# A minibinder for RNA 2',3'-cyclic phosphodiesterase

The target is an RNA 2',3'-cyclic phosphodiesterase from Povalibacter, possibly a single domain of the protein. Its binding site has a helical part, running from E61 to E73 with H120 nearby, and a part made of strands, carrying H12, E162, R164 and Y172 to W178.

Target sequence: MSESIEAGPAQHRLFFALWPDDALRQQIERNTCQAIKEAGGRRIPAGNFHVTLVFIGEVPEQQVAGVIAAACEVRAQPFALTLDMLESWTGADVLVYSGEQAPPALGALVDRLRISLLRHQFKLQRQTFKPHITLVRRLPRRLPKRPLAALQWPVSDFALVESRGGPDGSIYTVIGRWPLA

Starting binder, 67 residues: SEEDDERRIRILFRAARSLAKKKDKKMLKKLYPVFKNLVESAKDPKNPEKYKKDLKEFLKLIAKAEQ

Predicted starting complex, target first:
């Protein structure tokens, strides 16, 4: 067979996430809109709000089935997630809506997703997991950590999401969803 | 959206073609319910039958991988 001189196969930038429904997005926006307005920086559209569980990165198109298989193998219990804090994280320069007390079931879900992906031969970067929704990027100054109105998020599924760059920021496409227990 | 539906269906179908080329029947069968659910939930108000052919083509890939 002749060697290809074309670029490699199509790549898909993938991650697993908790993906809010429309009602939850509206509540996130209501709870955070004043803080976002006061912060400056680049605001994240409400349609893009999510909690990242596992970042996978660039996946060749031929390996996407492996990511889906990894998701299908994961068993985890439903849980409630509470986000109730406004934080700024220096280094990444983001403003986030976060929770101090991650439920153990959420940690287990993240761990099981990572283990399943490793079994399917995906390489994963080290990441410290703290549940959060990014509200603003390119935050111009550090802001004090403080309470916000609490968001109660009943979590009954997780999603596989593709990220692409667009002229007005990231474009996300939900590829699939899997129920918990 | 219709664009999102088309994109996710295309991604999964191309993954299925790659699996069929490798004769990976086990993985094709695992992927099929995800694909079927996606096709059945995708609705184009102007063309409600748009994705049914893709479901038929997926089943052909499974049948081919069994040979």
């Amino acid at each position: 067979m002749s060697e290809s001189i074309e670029a490699g196969p199509a790549q898909h930038r993938l991650f697993f996430a908790l993906w809010p429904d429309d009602a939850l997005r509206q509540q996130i926006e209501r709870n955070t809109c004043q803080a976002i307005k006061e912060a400056g920086g680049r605001r994240i559209p409400a349609g893009n709000f999510h909690v990242t569980l596992v970042f996978i990165g660039e996946v060749p198109e031929q390996q996407v089935a492996g990511v889906i298989a990894a998701a299908c193998e994961v068993r985890a219990q439903p849980f409630a997630l509470t986000l109730d804090m406004l934080e700024s994280w220096t280094g990444a320069d983001v403003l986030v809506y976060s929770g101090e007390q991650a439920p153990p079931a959420l940690g287990a879900l993240v761990d099981r997703l990572r283990i399943s992906l490793l079994r399917h031969q995906f390489k994963l970067q080290r990441q410290t997991f703290k549940p959060h929704i990014t509200l603003v990027r390119r935050l111009p100054r550090r802001l004090p950590k403080r309470p916000l109105a609490a968001l109660q998020w009943p979590v009954s599924d997780f999603a596989l999401v593709e990220s692409r760059g667009g002229p007005d920021g990231s474009i996300y496409t939900v590829i699939g969803r899997w129920p918990l227990a | 959206s219709e664009e999102d539906d088309e994109r996710r269906i295309r991604i999964l179908f191309r993954a299925a073609r790659s699996l069929a080329k490798k004769k990976d029947k086990k993985m094709l069968k695992k992927l099929y319910p995800v694909f079927k659910n996606l096709v059945e939930s995708a609705k184009d108000p102007k063309n409600p039958e748009k994705y049914k052919k893709d479901l038929k083509e997926f089943l052909k890939l499974i049948a081919k991988a069994e040979q």

All structures and outcomes here are computed predictions about the interface, not measurements. Each candidate is made from the working design, the best so far, and compared with it. Substitutions are always in the binder.

## The face of helix 1

Q: What does R8→A + I11→S do in the binder's first helix?

A: The candidate ranks worse and is set aside. Binder R8 hydrogen-bonds to the backbone of target V174 and lies against I175, while binder I11 rests on target H12 and I175. With both shortened, the model cannot place the binder reliably. Less reach and less nonpolar surface could explain this, but the two effects cannot be separated.

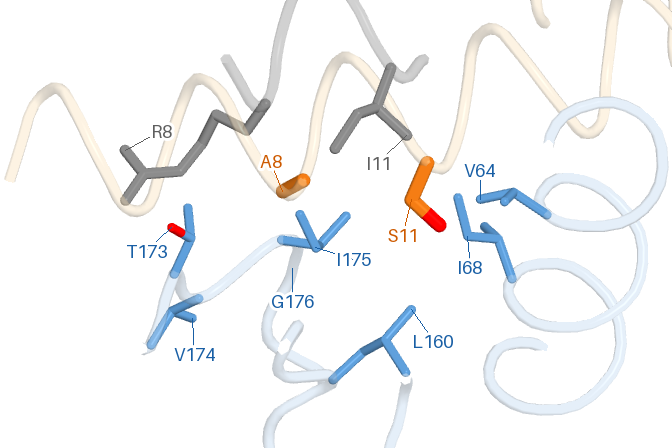
R8→A + I11→S laid onto the earlier design's pose near target V174 and I175, with old side chains in gray, new ones in orange and target residues in blue. In every panel, a dashed line is a polar contact in that particular model; the text follows the consensus of the predictions, so the two can differ.

Q: How does D4→E + A15→F, in the same helix, fare?

A: It comes out behind in the prediction and is dropped. Binder D4 only grazes target T173, and binder A15 sits against target A65. The candidate has no dependable binding position, so its contacts cannot be read. A phenylalanine ring may be too bulky so close to the target helix, though D4→E could also contribute.

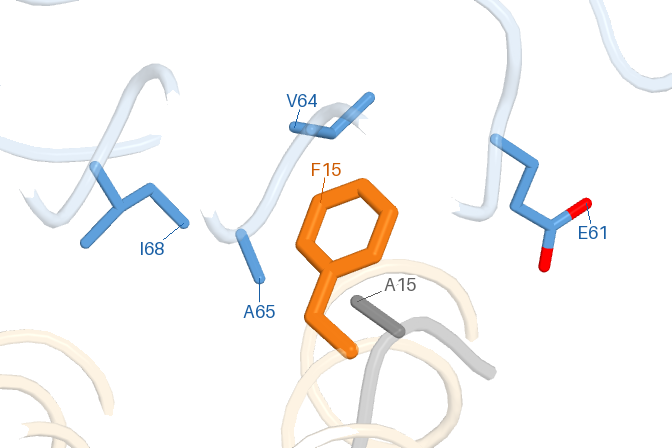
A15→F beside target E61, V64, A65 and I68.

## Helix 2 against the target helix

Q: What happens with L31→V in the binder's second helix?

A: It ranks far better and becomes the working design. Leucine and valine both lean on target I68, so the contacts do not explain the size of the gain. One possibility is that the shorter nonpolar side chain lets the helices settle together more comfortably.

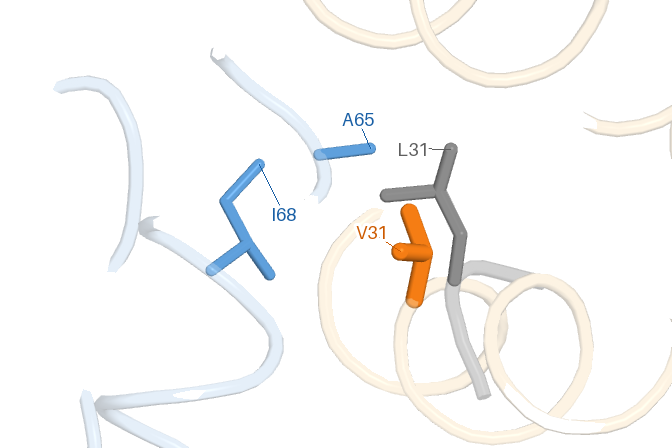
L31→V with target A65 and I68.

Q: And K30→Q, one position earlier?

A: By the model, this candidate is far less likely to bind, so K30 stays. The lysine lies along target C72 and forms a salt bridge with E73. Glutamine only brushes target A69, C72 and E73. Being shorter and neutral, it seems a poorer match for a patch that combines nonpolar surface with an acid.

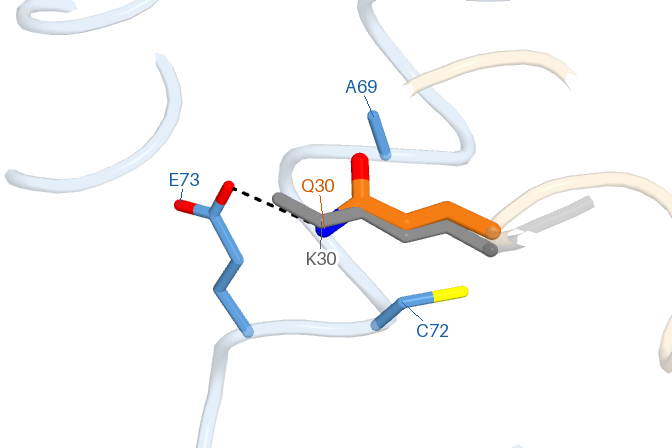
K30→Q near target A69, C72 and E73.

## The strands and the helical surface

Q: What is the effect of R7→H in helix 1?

A: The candidate ranks far worse and is not kept. Binder R7 makes a salt bridge with target E162 and lies against R164, despite their like charges. With histidine, the prediction finds no trustworthy placement for the binder. Histidine is shorter and mostly uncharged, so it probably cannot replace that link to the strands.

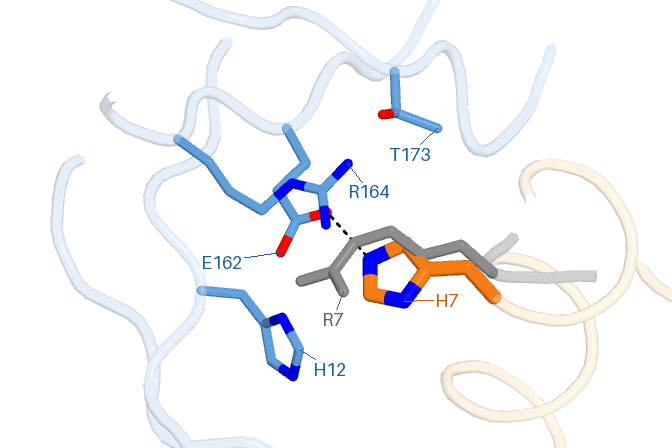
R7→H among target H12, E162, R164 and T173.

Q: What about A15→V, further along that helix?

A: It comes out far ahead in the prediction and joins the working design. Alanine meets only target A65, whereas valine reaches V64 as well. Its extra methyl groups plausibly fill a small nonpolar space. The surroundings adjust too: binder L12 leaves target I68, and binder K30 moves from target C72 to A69.

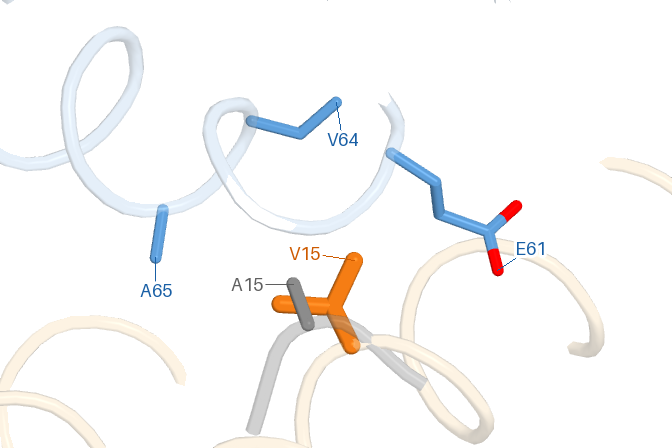
A15→V facing target E61, V64 and A65.

Q: How does K30→Q do with V15 in place?

A: It ranks far worse, and the lysine is retained. Here both lysine and glutamine touch target A69, and elsewhere binder R8 loses contact with target T173. K30 has no steady salt bridge in this working design, so a broken ion pair cannot explain both results at this position. Its length or general attraction to the acidic surface may matter, but the contacts leave this open.

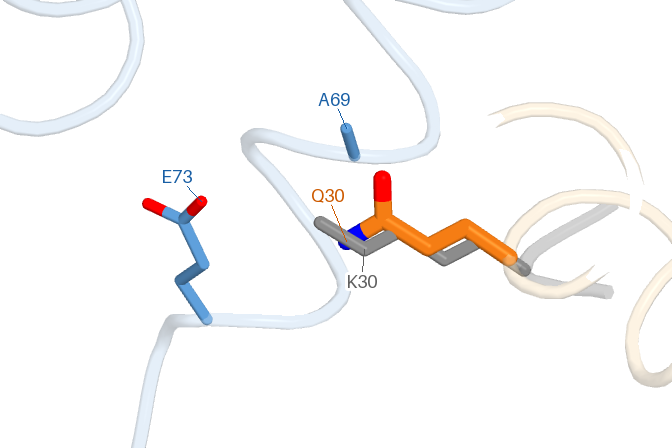
K30→Q with target A69 and E73.

Q: Where does D4→N + V15→T leave helix 1?

A: This pair falls far behind in the prediction and is discarded. Binder D4 only skims target Y172 and T173, while N4 rests on T173 and hydrogen-bonds to it. Binder T15 keeps target A65 but loses valine's contact with V64. Elsewhere, binder K30 gains a salt bridge with target E73, and binder R8 leaves target T173.

Threonine resembles valine with a hydroxyl in place of a methyl, which may suit this nonpolar spot poorly. Neither substitution is tested alone, however, and the new polar contacts do not rescue the pair.

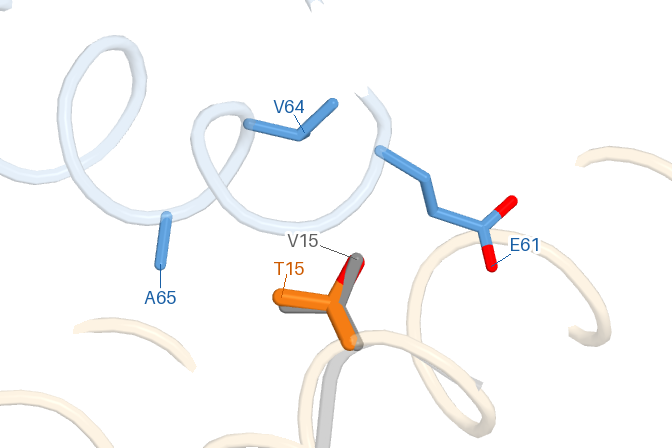
V15→T next to target E61, V64 and A65.

## Helix 2 and the loop beyond it

Q: What comes of A42→I, in the loop after helix 2?

A: The candidate ranks worse, so A42 remains. Neither side chain has a lasting contact with the target, but nearby binder L38 loses its contact with target I175. The effect therefore looks indirect, perhaps because the larger, branched residue shifts the end of the helix.

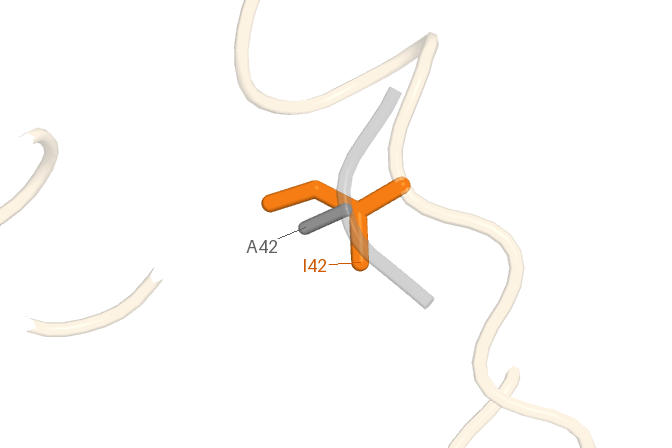
A42→I, with no target residue close enough to be drawn.

Q: How does M27→R + S41→E, at opposite ends of helix 2, compare?

A: The model finds it more likely to bind, and both substitutions enter the working design. Binder M27 touches target A65 and A69, while R27 keeps only A65. Binder S41 has no regular partner, but E41 forms a salt bridge with target R177. That charge pair is an appealing explanation, although neither substitution can be credited alone.

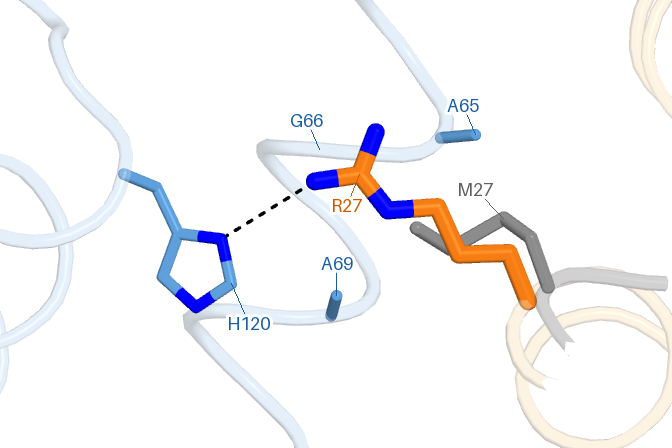
M27→R near target A65, G66, A69 and H120.

## Along helix 1

Q: What does the charge reversal R14→E do?

A: It comes out behind in the prediction and is left out. Binder R14 lies against target E61 and forms a salt bridge with it. Glutamate instead puts a negative charge near that acid, presumably exchanging attraction for repulsion.

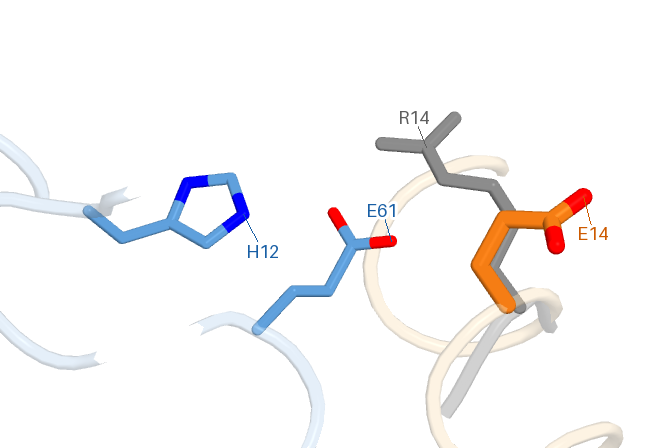
R14→E with target H12 and E61.

Q: How about A16→G?

A: It ranks about the same, and the working design keeps A16. Neither residue makes steady contact with the target. Glycine generally favors helices less than alanine does, but no clear cost shows here.

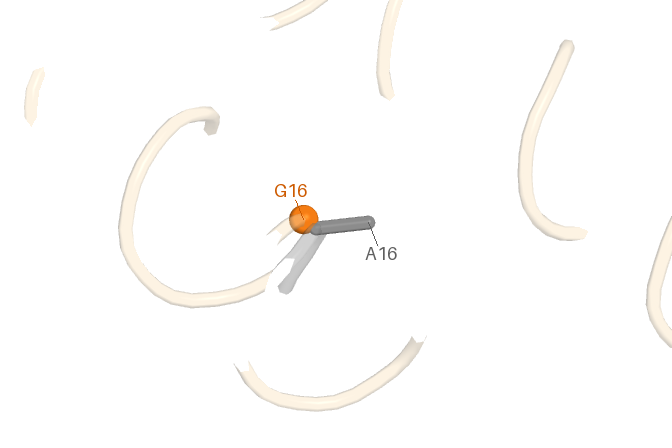
A16→G, with no target residue near enough to appear.

Q: What follows from R7→Q?

A: The candidate is far less likely to bind, by the model, so R7 stays. Arginine's salt bridge with target E162 and close contact with R164 give way to glancing contacts with E162, R164 and T173. Binder R8 and L38 both lose target I175, while binder L12 gains it. Together with the histidine result, this suggests that position 7 needs length and positive charge, even beside a target arginine.

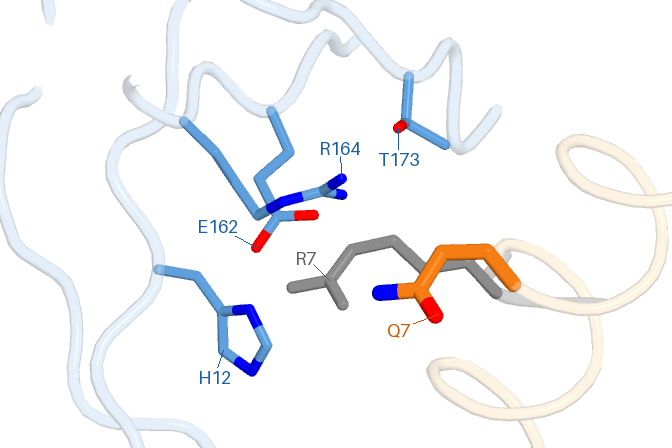
R7→Q among target H12, E162, R164 and T173.

Q: What does S18→Y bring?

A: It finishes roughly level in the prediction and is not adopted. Serine has no consistent target contact, while tyrosine reaches target Q62. Touching this polar residue apparently adds little, so an extra contact need not improve a design.

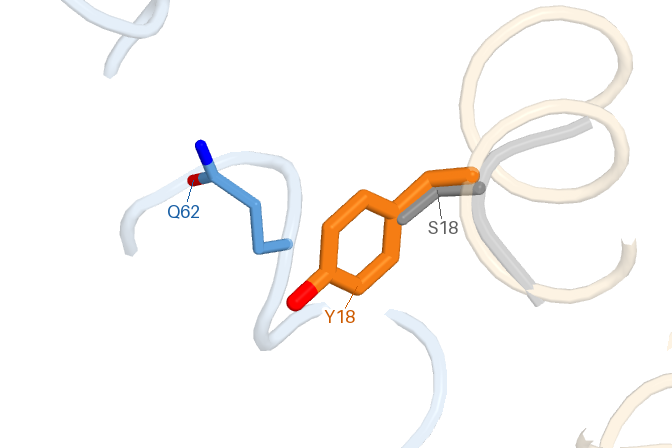
S18→Y beside target Q62.

Q: How does R14→H turn out?

A: It ranks worse, and R14 is kept. Histidine still rests against target E61 but makes no salt bridge. Both replacements at position 14 give up the positive charge and fall behind, suggesting that contact alone is not enough here.

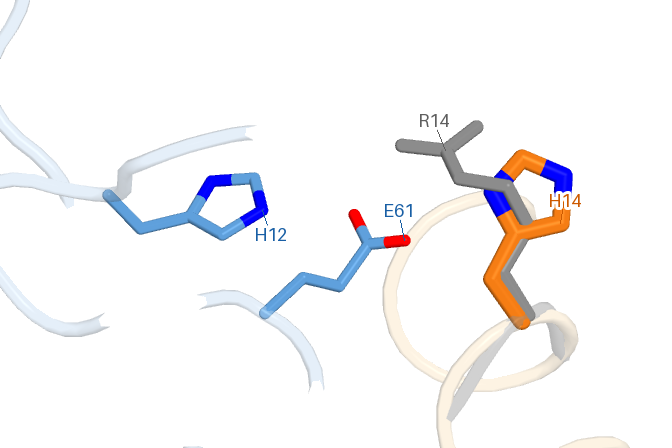
R14→H with target H12 and E61.

## The whole interface

The best design overall carries A15→V + M27→R + L31→V + S41→E. It ranks far better than the starting binder, and the model is confident of its interface.

Final binder: SEEDDERRIRILFRVARSLAKKKDKKRLKKVYPVFKNLVEEAKDPKNPEKYKKDLKEFLKLIAKAEQ

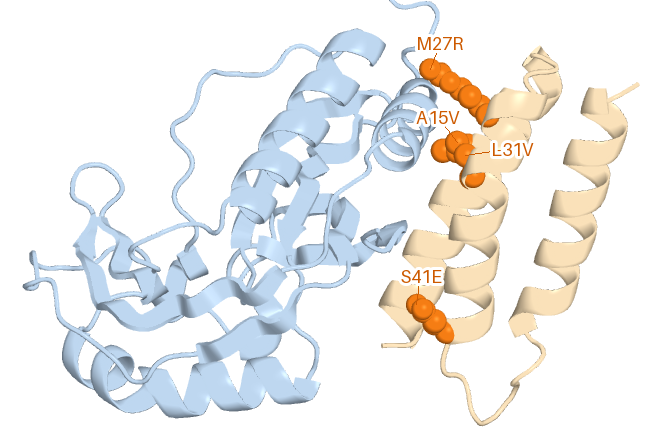
The final complex, with the target in pale blue, the binder in pale orange and side chains that differ from the start as orange spheres.

## What this target wants

On the target helix, the predictions favor compact nonpolar side chains: binder V15 against target V64 and A65, and binder V31 against target I68. Binder L19 and R27 also touch target A65. On the strands, binder I11 meets target H12, V34 meets W178 and L38 meets I175. Binder R8 spans target T173 to I175 and hydrogen-bonds to the V174 backbone. These supporting residues are not tested singly.

Around this nonpolar surface, the predictions favor long, positive side chains facing the target's acids: binder R7 at E162, R14 at E61 and K30 near E73, although that last salt bridge comes and goes. Binder E41 opposite target R177 is favored as a pair with R27.

The predictions argue against shorter, neutral replacements at binder positions 7, 14 and 30, an acid at 14, isoleucine at 42, and trimming 8 and 11 together. Phenylalanine and threonine at 15 also call for caution, though each is seen only alongside a substitution at 4.